# Mutating a nanobody against an archaeal uL30-like protein

A proline at the start of a target helix sits among two tryptophans and two valines of the starting nanobody. The target is a large ribosomal subunit protein uL30-like ferredoxin-like fold domain-containing protein from unclassified Candidatus Micrarchaeota, possibly just one domain of it. All structures and outcomes here are computed, and none is measured.

Target sequence: MISVIRVRAGTPNPTARKTLELLRLTKVNHCILLEETPAIMGMVQACKDYITWGVPSEEVVKKMIAKRGEEKKAGGEKGKVKGKKEGVVKKKAGPKYPVFRLSPPRKGWTSIKRQYPEGALGKRKDMDKLLLRMI

Starting nanobody (VHH, 121 residues): QVQLQESGGGLVQPGGSLRLSCAASGFTYDDYFLSWVRQAPGEGREWVSSILVALGIPYYADSVKGRFTIARDNVKNTLYLLMDSLKSDDTAVYYCARDSLPSLLNPEVYWGQGTQVTVSS

Numbering runs sequentially along each chain and follows no antibody scheme, which makes that proline target P38. Every mutation is in the binder, and target residues are identified as such.

1. Does Y59T undermine the starting design's predicted binding? Y59, in CDR2, hydrogen-bonds to target T19 and lies against target T19, G42, M43 and A46. Yes, it undermines it severely, and the mutation is dropped. No reliable bound arrangement emerges. Threonine keeps a hydroxyl but is probably too short to span the two helices as the ring does.

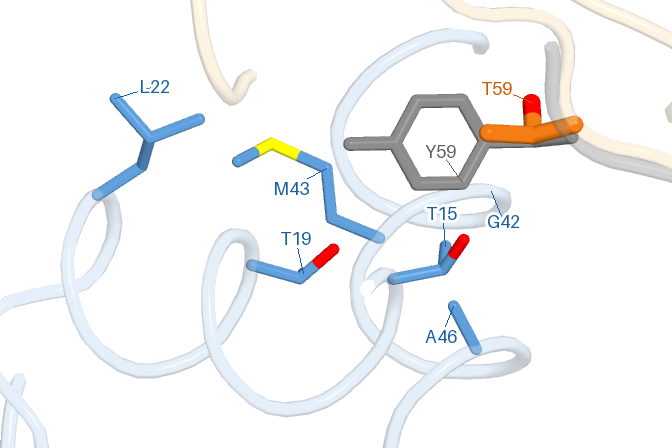
Y59T is laid onto the earlier pose, with the old side chain gray, the new one orange, and target T15, T19, L22, G42, M43 and A46 blue. Each close-up shows one of several predicted models, with close polar atoms joined by dashes; the discussion ignores those that don't recur across predictions.

2. Had the binder carried L52M/D99H, would it be expected to hold on more firmly? L52 in CDR2 grazes target L22, while D99 in CDR3 hydrogen-bonds to target T37 and the backbone of target A39. No, far less firmly, so the starting design stays. The variant cannot be placed with confidence. Histidine may be a poor substitute for a carboxylate at the start of a helix, though neither mutation is tested alone.

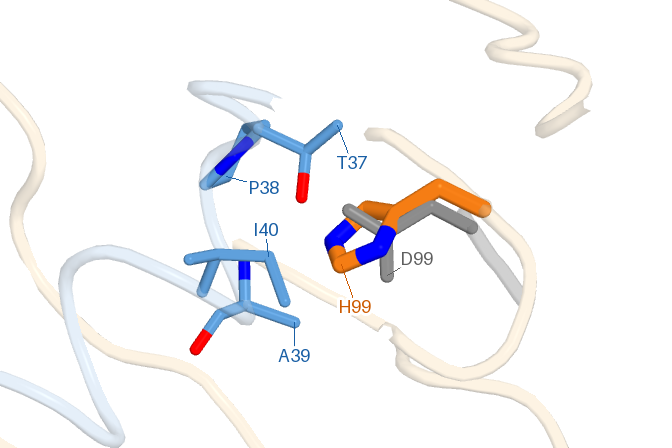
D99H is shown with target T37, P38, A39 and I40.

3. Does F33W/L105N improve predicted binding, or is it a liability? F33 in CDR1 rests on target A39 and M43, and L105 in CDR3 on target K96. It is a liability and is discarded. Again the binder's placement is uncertain. The larger tryptophan may crowd the helix, but the asparagine could also be responsible.

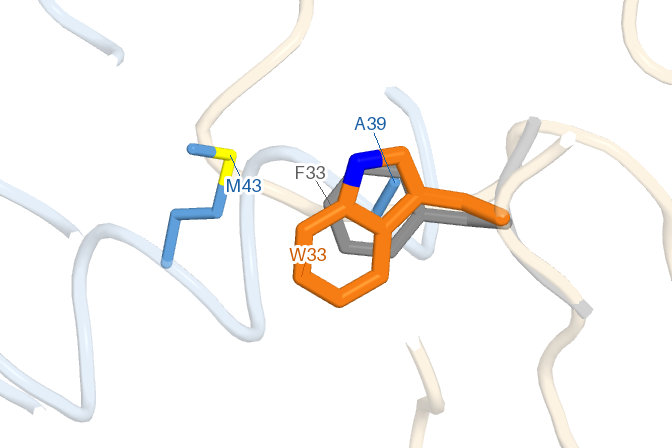
F33W is laid onto the earlier pose beside target A39 and M43.

4. Is D99E, which lengthens the acid bonded to target T37 and A39, an upgrade or a downgrade? It is a predicted upgrade and becomes the best design so far. E99 keeps the same hydrogen bonds, and binder L55 gains contact with target K18. The extra methylene may let the binder settle more comfortably while its charge stays at the helix's partially positive end.

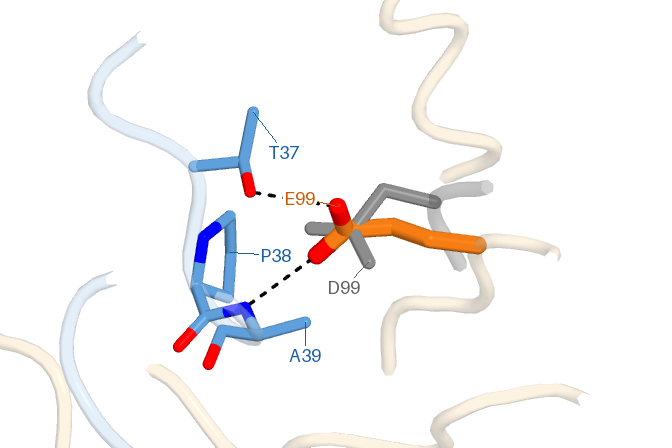
D99E is shown with target T37, P38 and A39.

5. Is V109Q predicted to bind less or more avidly than the best design so far? V109, in CDR3, sits against target T37. Less avidly, so valine stays. Q109 only brushes target T37 and P38, although binder E99 gains contact with that proline. A compact nonpolar side chain probably fits here better than a flexible amide.

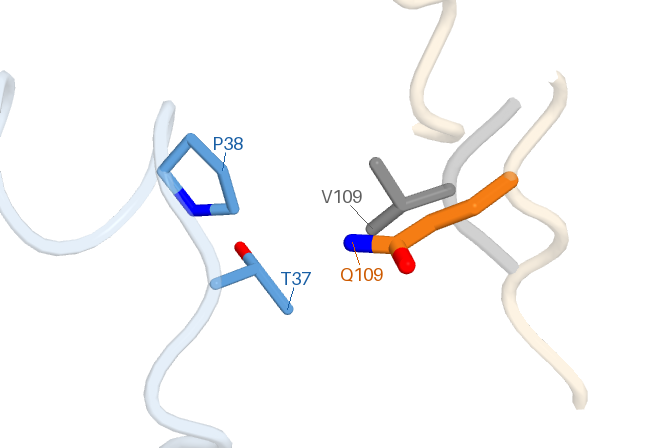
V109Q is shown with target T37 and P38.

6. Does S35P/L105Y undermine the modelled interface? S35 in CDR1 lightly touches target P38 and A39, and L105 now lies against target G94 and P95. No, it keeps pace, but is not adopted. Binder P35 meets target P38 and Y105 meets target P95, while framework W47 loses its hydrogen bond to the target P38 backbone and its contact with target M41. Gains and losses may cancel.

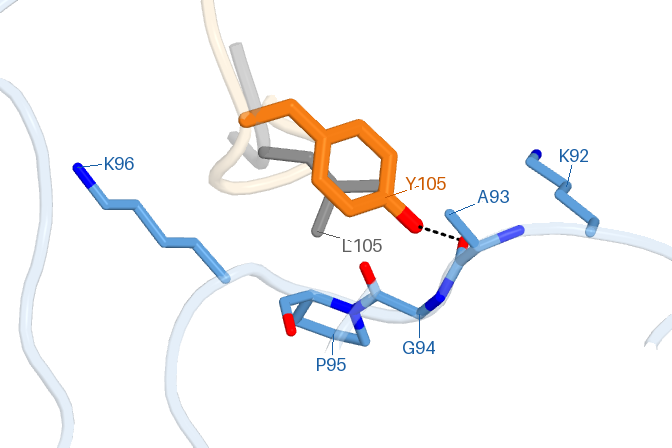
L105Y is shown with target K92 through K96.

7. With L55Y replacing the CDR2 leucine that leans on target K18, would the predicted hold be firmer? No, about as firm as before, and leucine stays. Tyrosine touches the same lysine, and W47 loses its hydrogen bond to target P38. The ring appears to find nothing that leucine misses.

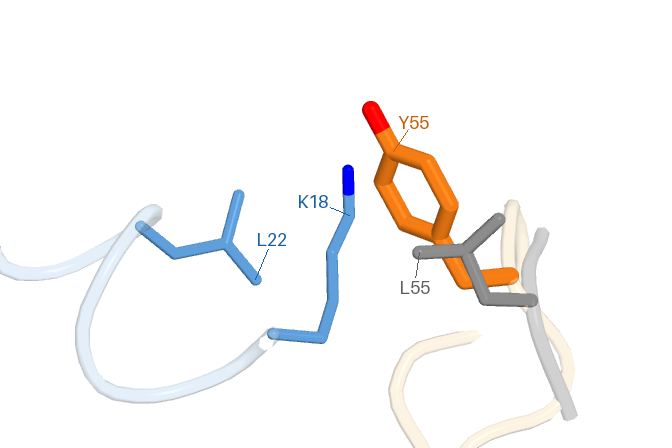
L55Y is shown with target K18 and L22.

8. Does P58T/L105Q improve binding, or is it a liability? P58 in CDR2 has no consistent target contact, and L105 rests on target G94 and P95. It improves predicted binding, and both mutations are carried forward. Q105 hydrogen-bonds to the backbone of target L33, K96 and Y97, T58 grazes target T15, and W47 loses its bond to target P38. An amide suits exposed backbone, but this variant cannot say which mutation helps.

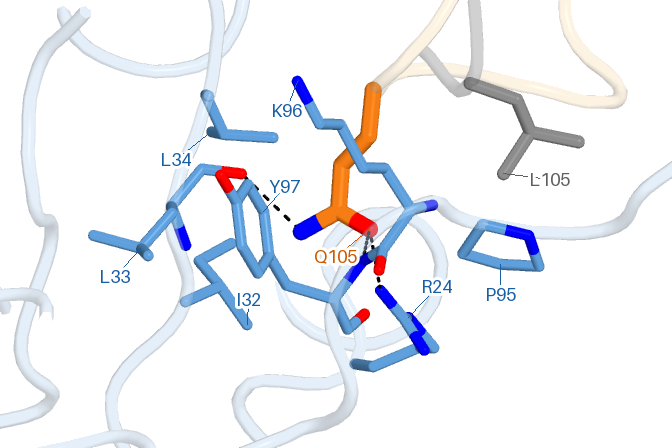
L105Q is shown with nearby target residues, including L33, P95, K96 and Y97.

9. Is Q105L, which removes the amide bonded to target L33, K96 and Y97, an upgrade or a downgrade? Neither: the prediction is a sideways move, and Q105 stays. Leucine simply rests against target K96. The glutamine's hydrogen bonds therefore seem dispensable, which suggests that T58 contributes to the previous gain, although its contacts do not explain how.

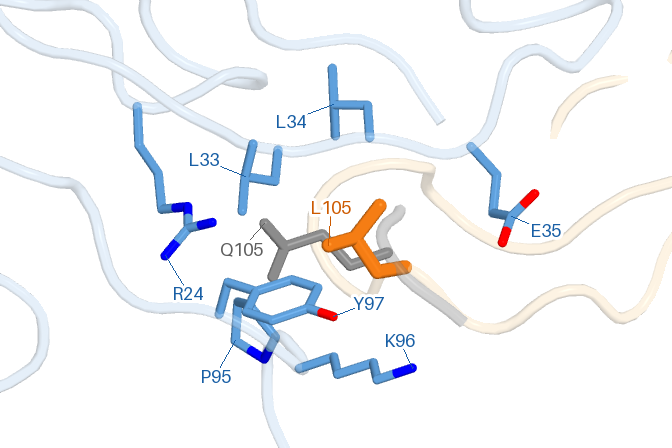
Q105L is shown with nearby target residues, including L33, P95, K96 and Y97.

10. Would N106Y, at a CDR3 position with no lasting target contact, bind less or more avidly? About equally avidly, by prediction, so it is not kept. Y106 reaches target K96, and Q105 gains contact with target P95. Extra contact with this loop apparently adds little.

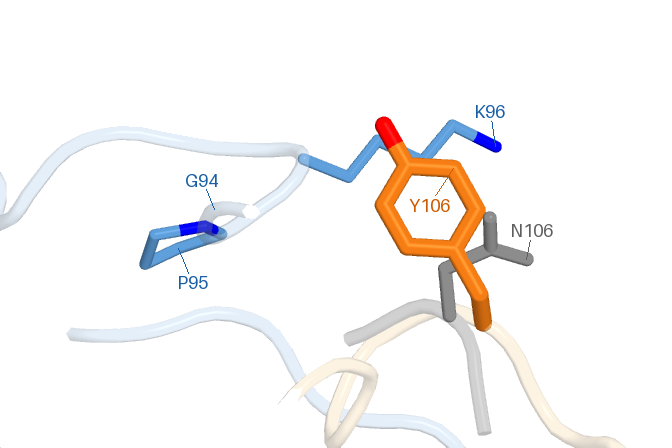
N106Y is shown with target G94, P95 and K96.

11. Does S35L/I57E undermine the best design so far? S35 skims target P38 and A39, and I57 in CDR2 lies against target K18. Yes, predicted binding weakens, and both are dropped. L35 meets target P38, while E57 keeps the lysine contact and hydrogen-bonds to target T15. Despite small gains elsewhere, W47 loses target M41 and Q45, and Q105 loses its bond to target Y97. The leucine may displace W47, but either mutation could be at fault.

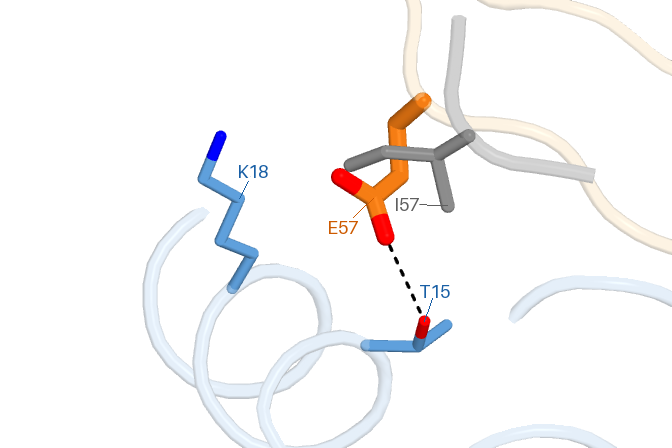
I57E is shown with target T15 and K18.

12. Had the binder carried S103D, at a CDR3 serine that just reaches target G94, would it hold more firmly? No, it is expected to hold about as firmly, and serine stays. D103 only grazes target K92, and binder S35 gains contact with target P38. The new charge forms no salt bridge, which may be why it matters little.

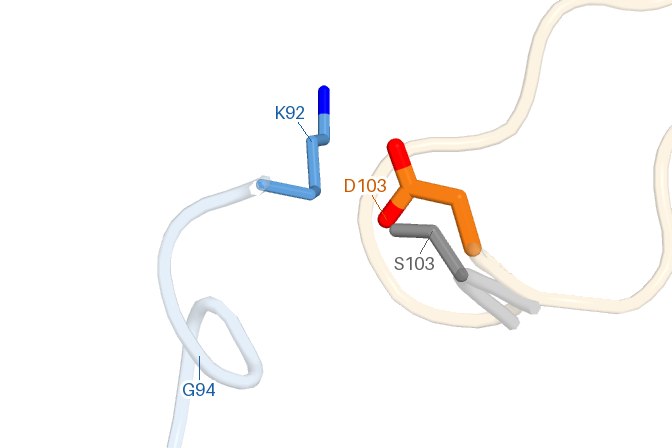
S103D is shown with target K92 and G94.

13. Does Y59S/L104I help predicted binding, or is it a liability? Y59 bridges target T19 and the helix bearing target G42, M43 and A46, while L104 in CDR3 touches target I40. It is a major liability and is discarded. The binder docks differently, with S59 against target P38 and I104 lacking a stable contact. Given Y59T, loss of the ring is the likelier cause, though L104I may contribute.

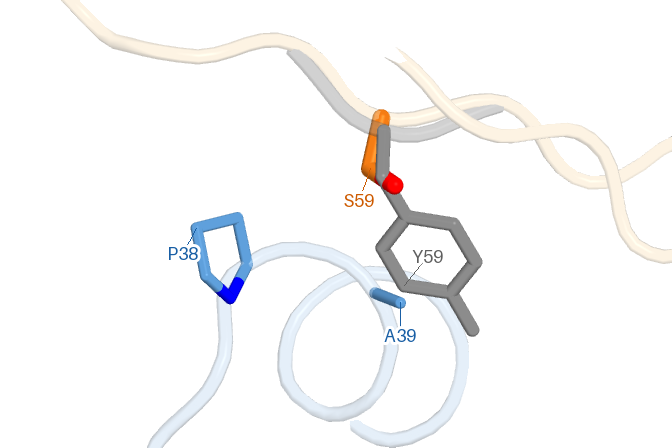
Y59S is shown with target P38 and A39, the old binder laid onto the new pose.

14. Is A97W, which enlarges a CDR3 alanine that scarcely reaches target P38, an upgrade or a downgrade? A predicted downgrade, so alanine stays. Binder W97 presses on the proline, but framework W111 loses its own contact there, W47 loses target M41, and V109 loses target T37. The bulky ring seems to push aside neighbours that already fit.

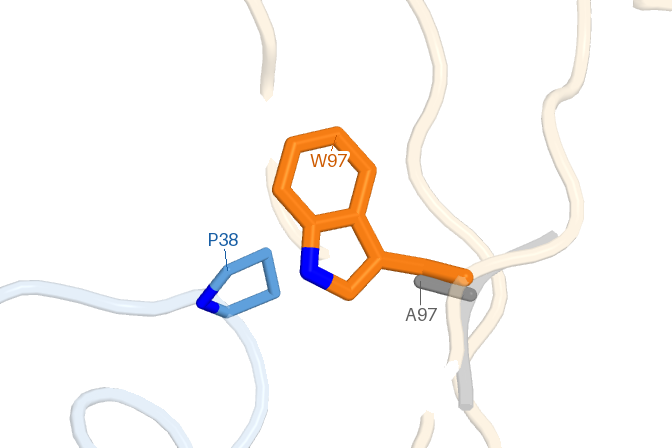
A97W is shown with target P38.

15. Is S103A/Q105T expected to bind less or more avidly? S103 brushes target G94, and Q105 bonds to the backbone of target L33, K96 and Y97. About equally avidly, and neither mutation is kept. A103 grazes target P95, and T105 bonds to the backbone of target G94 instead. This loop seems to accept several arrangements.

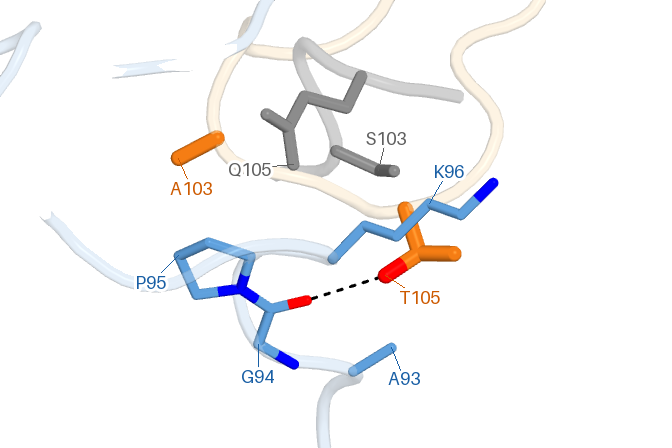
S103A/Q105T is shown with target A93 through K96, the old binder laid onto the new pose.

16. Does Y59M undermine what the tyrosine achieves against target T19, G42, M43 and A46? Yes, predicted binding falls sharply, and tyrosine stays. M59 touches target A39 and G42 but makes no hydrogen bond to target T19. Binder L52 and L55 pick up contacts, while I57 loses target K18. Hydrophobic bulk alone apparently cannot replace a rigid ring tipped with a hydroxyl.

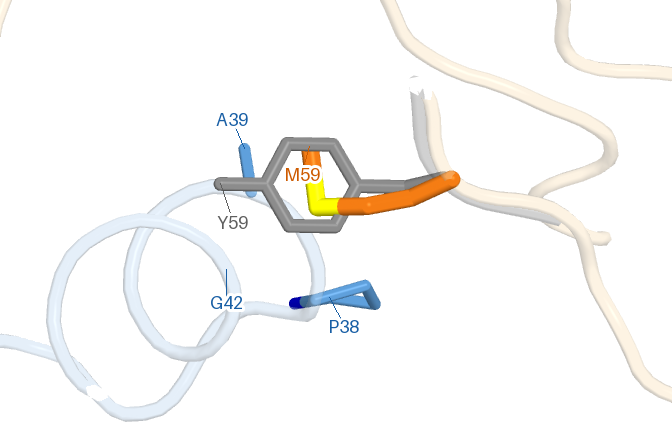
Y59M is shown with target P38, A39 and G42, the old binder laid onto the new pose.

17. With F33A removing the ring that rests on target A39 and M43, would the binder hold more firmly? Yes, it is predicted to hold more firmly, and the mutation is kept. Binder A33 hardly touches target A39, but S35 meets target P38 and L55 meets target L22. W47 regains its bond to the target P38 backbone while losing target M41. Less bulk may let the neighbours seat better, which also fits the result for F33W/L105N.

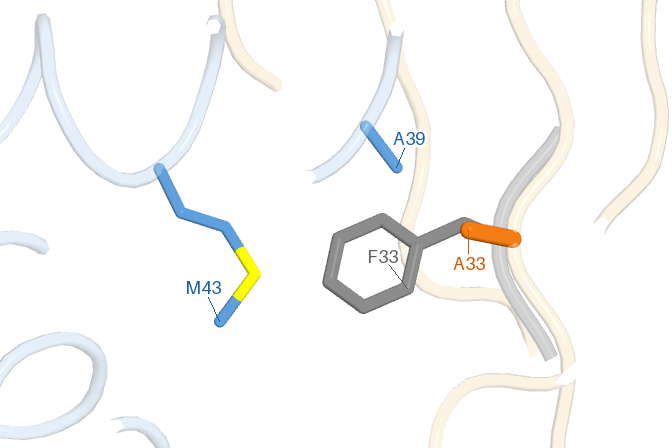
F33A is shown with target A39 and M43.

18. Does L55D, replacing the leucine now against target L22, improve binding, or is it a liability? Neither: it is predicted to be neutral, and leucine stays. D55 forms a salt bridge with target K18, while L104 loses target I40. The charge pair may only repay the lost nonpolar contact and the cost of shedding water.

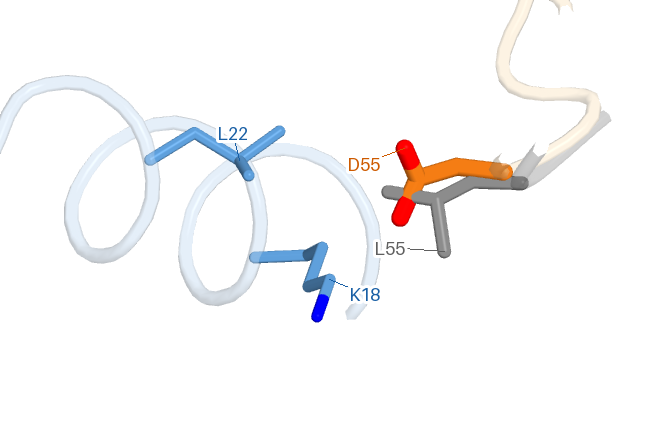
L55D is shown with target K18 and L22.

The best design overall is variant 17, carrying F33A/P58T/D99E/L105Q. It is predicted to bind far better than the starting nanobody, with moderate confidence in the modelled interface.

Final sequence: QVQLQESGGGLVQPGGSLRLSCAASGFTYDDYALSWVRQAPGEGREWVSSILVALGITYYADSVKGRFTIARDNVKNTLYLLMDSLKSDDTAVYYCARESLPSLQNPEVYWGQGTQVTVSS

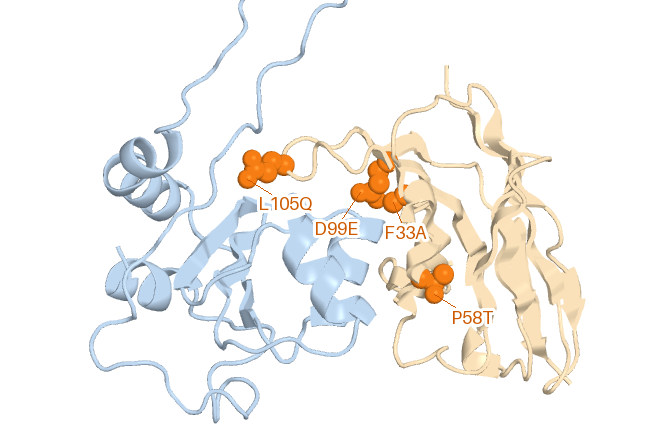
The final complex has the target in pale blue and the binder in pale orange, with side chains that differ from the start as orange spheres.

Against this target, the predictions most clearly favor tyrosine at binder position 59, hydrogen-bonded to target T19 and lying across target G42, M43 and A46. Every variant that replaces it fares far worse. They also favor an acid at position 99, glutamate over aspartate, to engage target T37 and the backbone of target A39.

Around target P38, the favored design keeps binder S35, V37, W47 and W111 in contact, with small residues at positions 33 and 97 and a compact valine at 109 beside target T37. Farther out, I57 meets target K18, L104 meets target L23 and I40, and D62 forms a salt bridge with target K48, though no variant isolates these contributions. T58 may help for reasons the contacts leave unclear. Binder positions 55, 103, 105 and 106 accept varied side chains with little predicted change.

The predictions argue against adding bulk near target P38 and A39, and against trading V109 for a long polar side chain. They also caution against judging a mutation by its new hydrogen bond or salt bridge alone, since what its neighbours gain or lose may matter as much.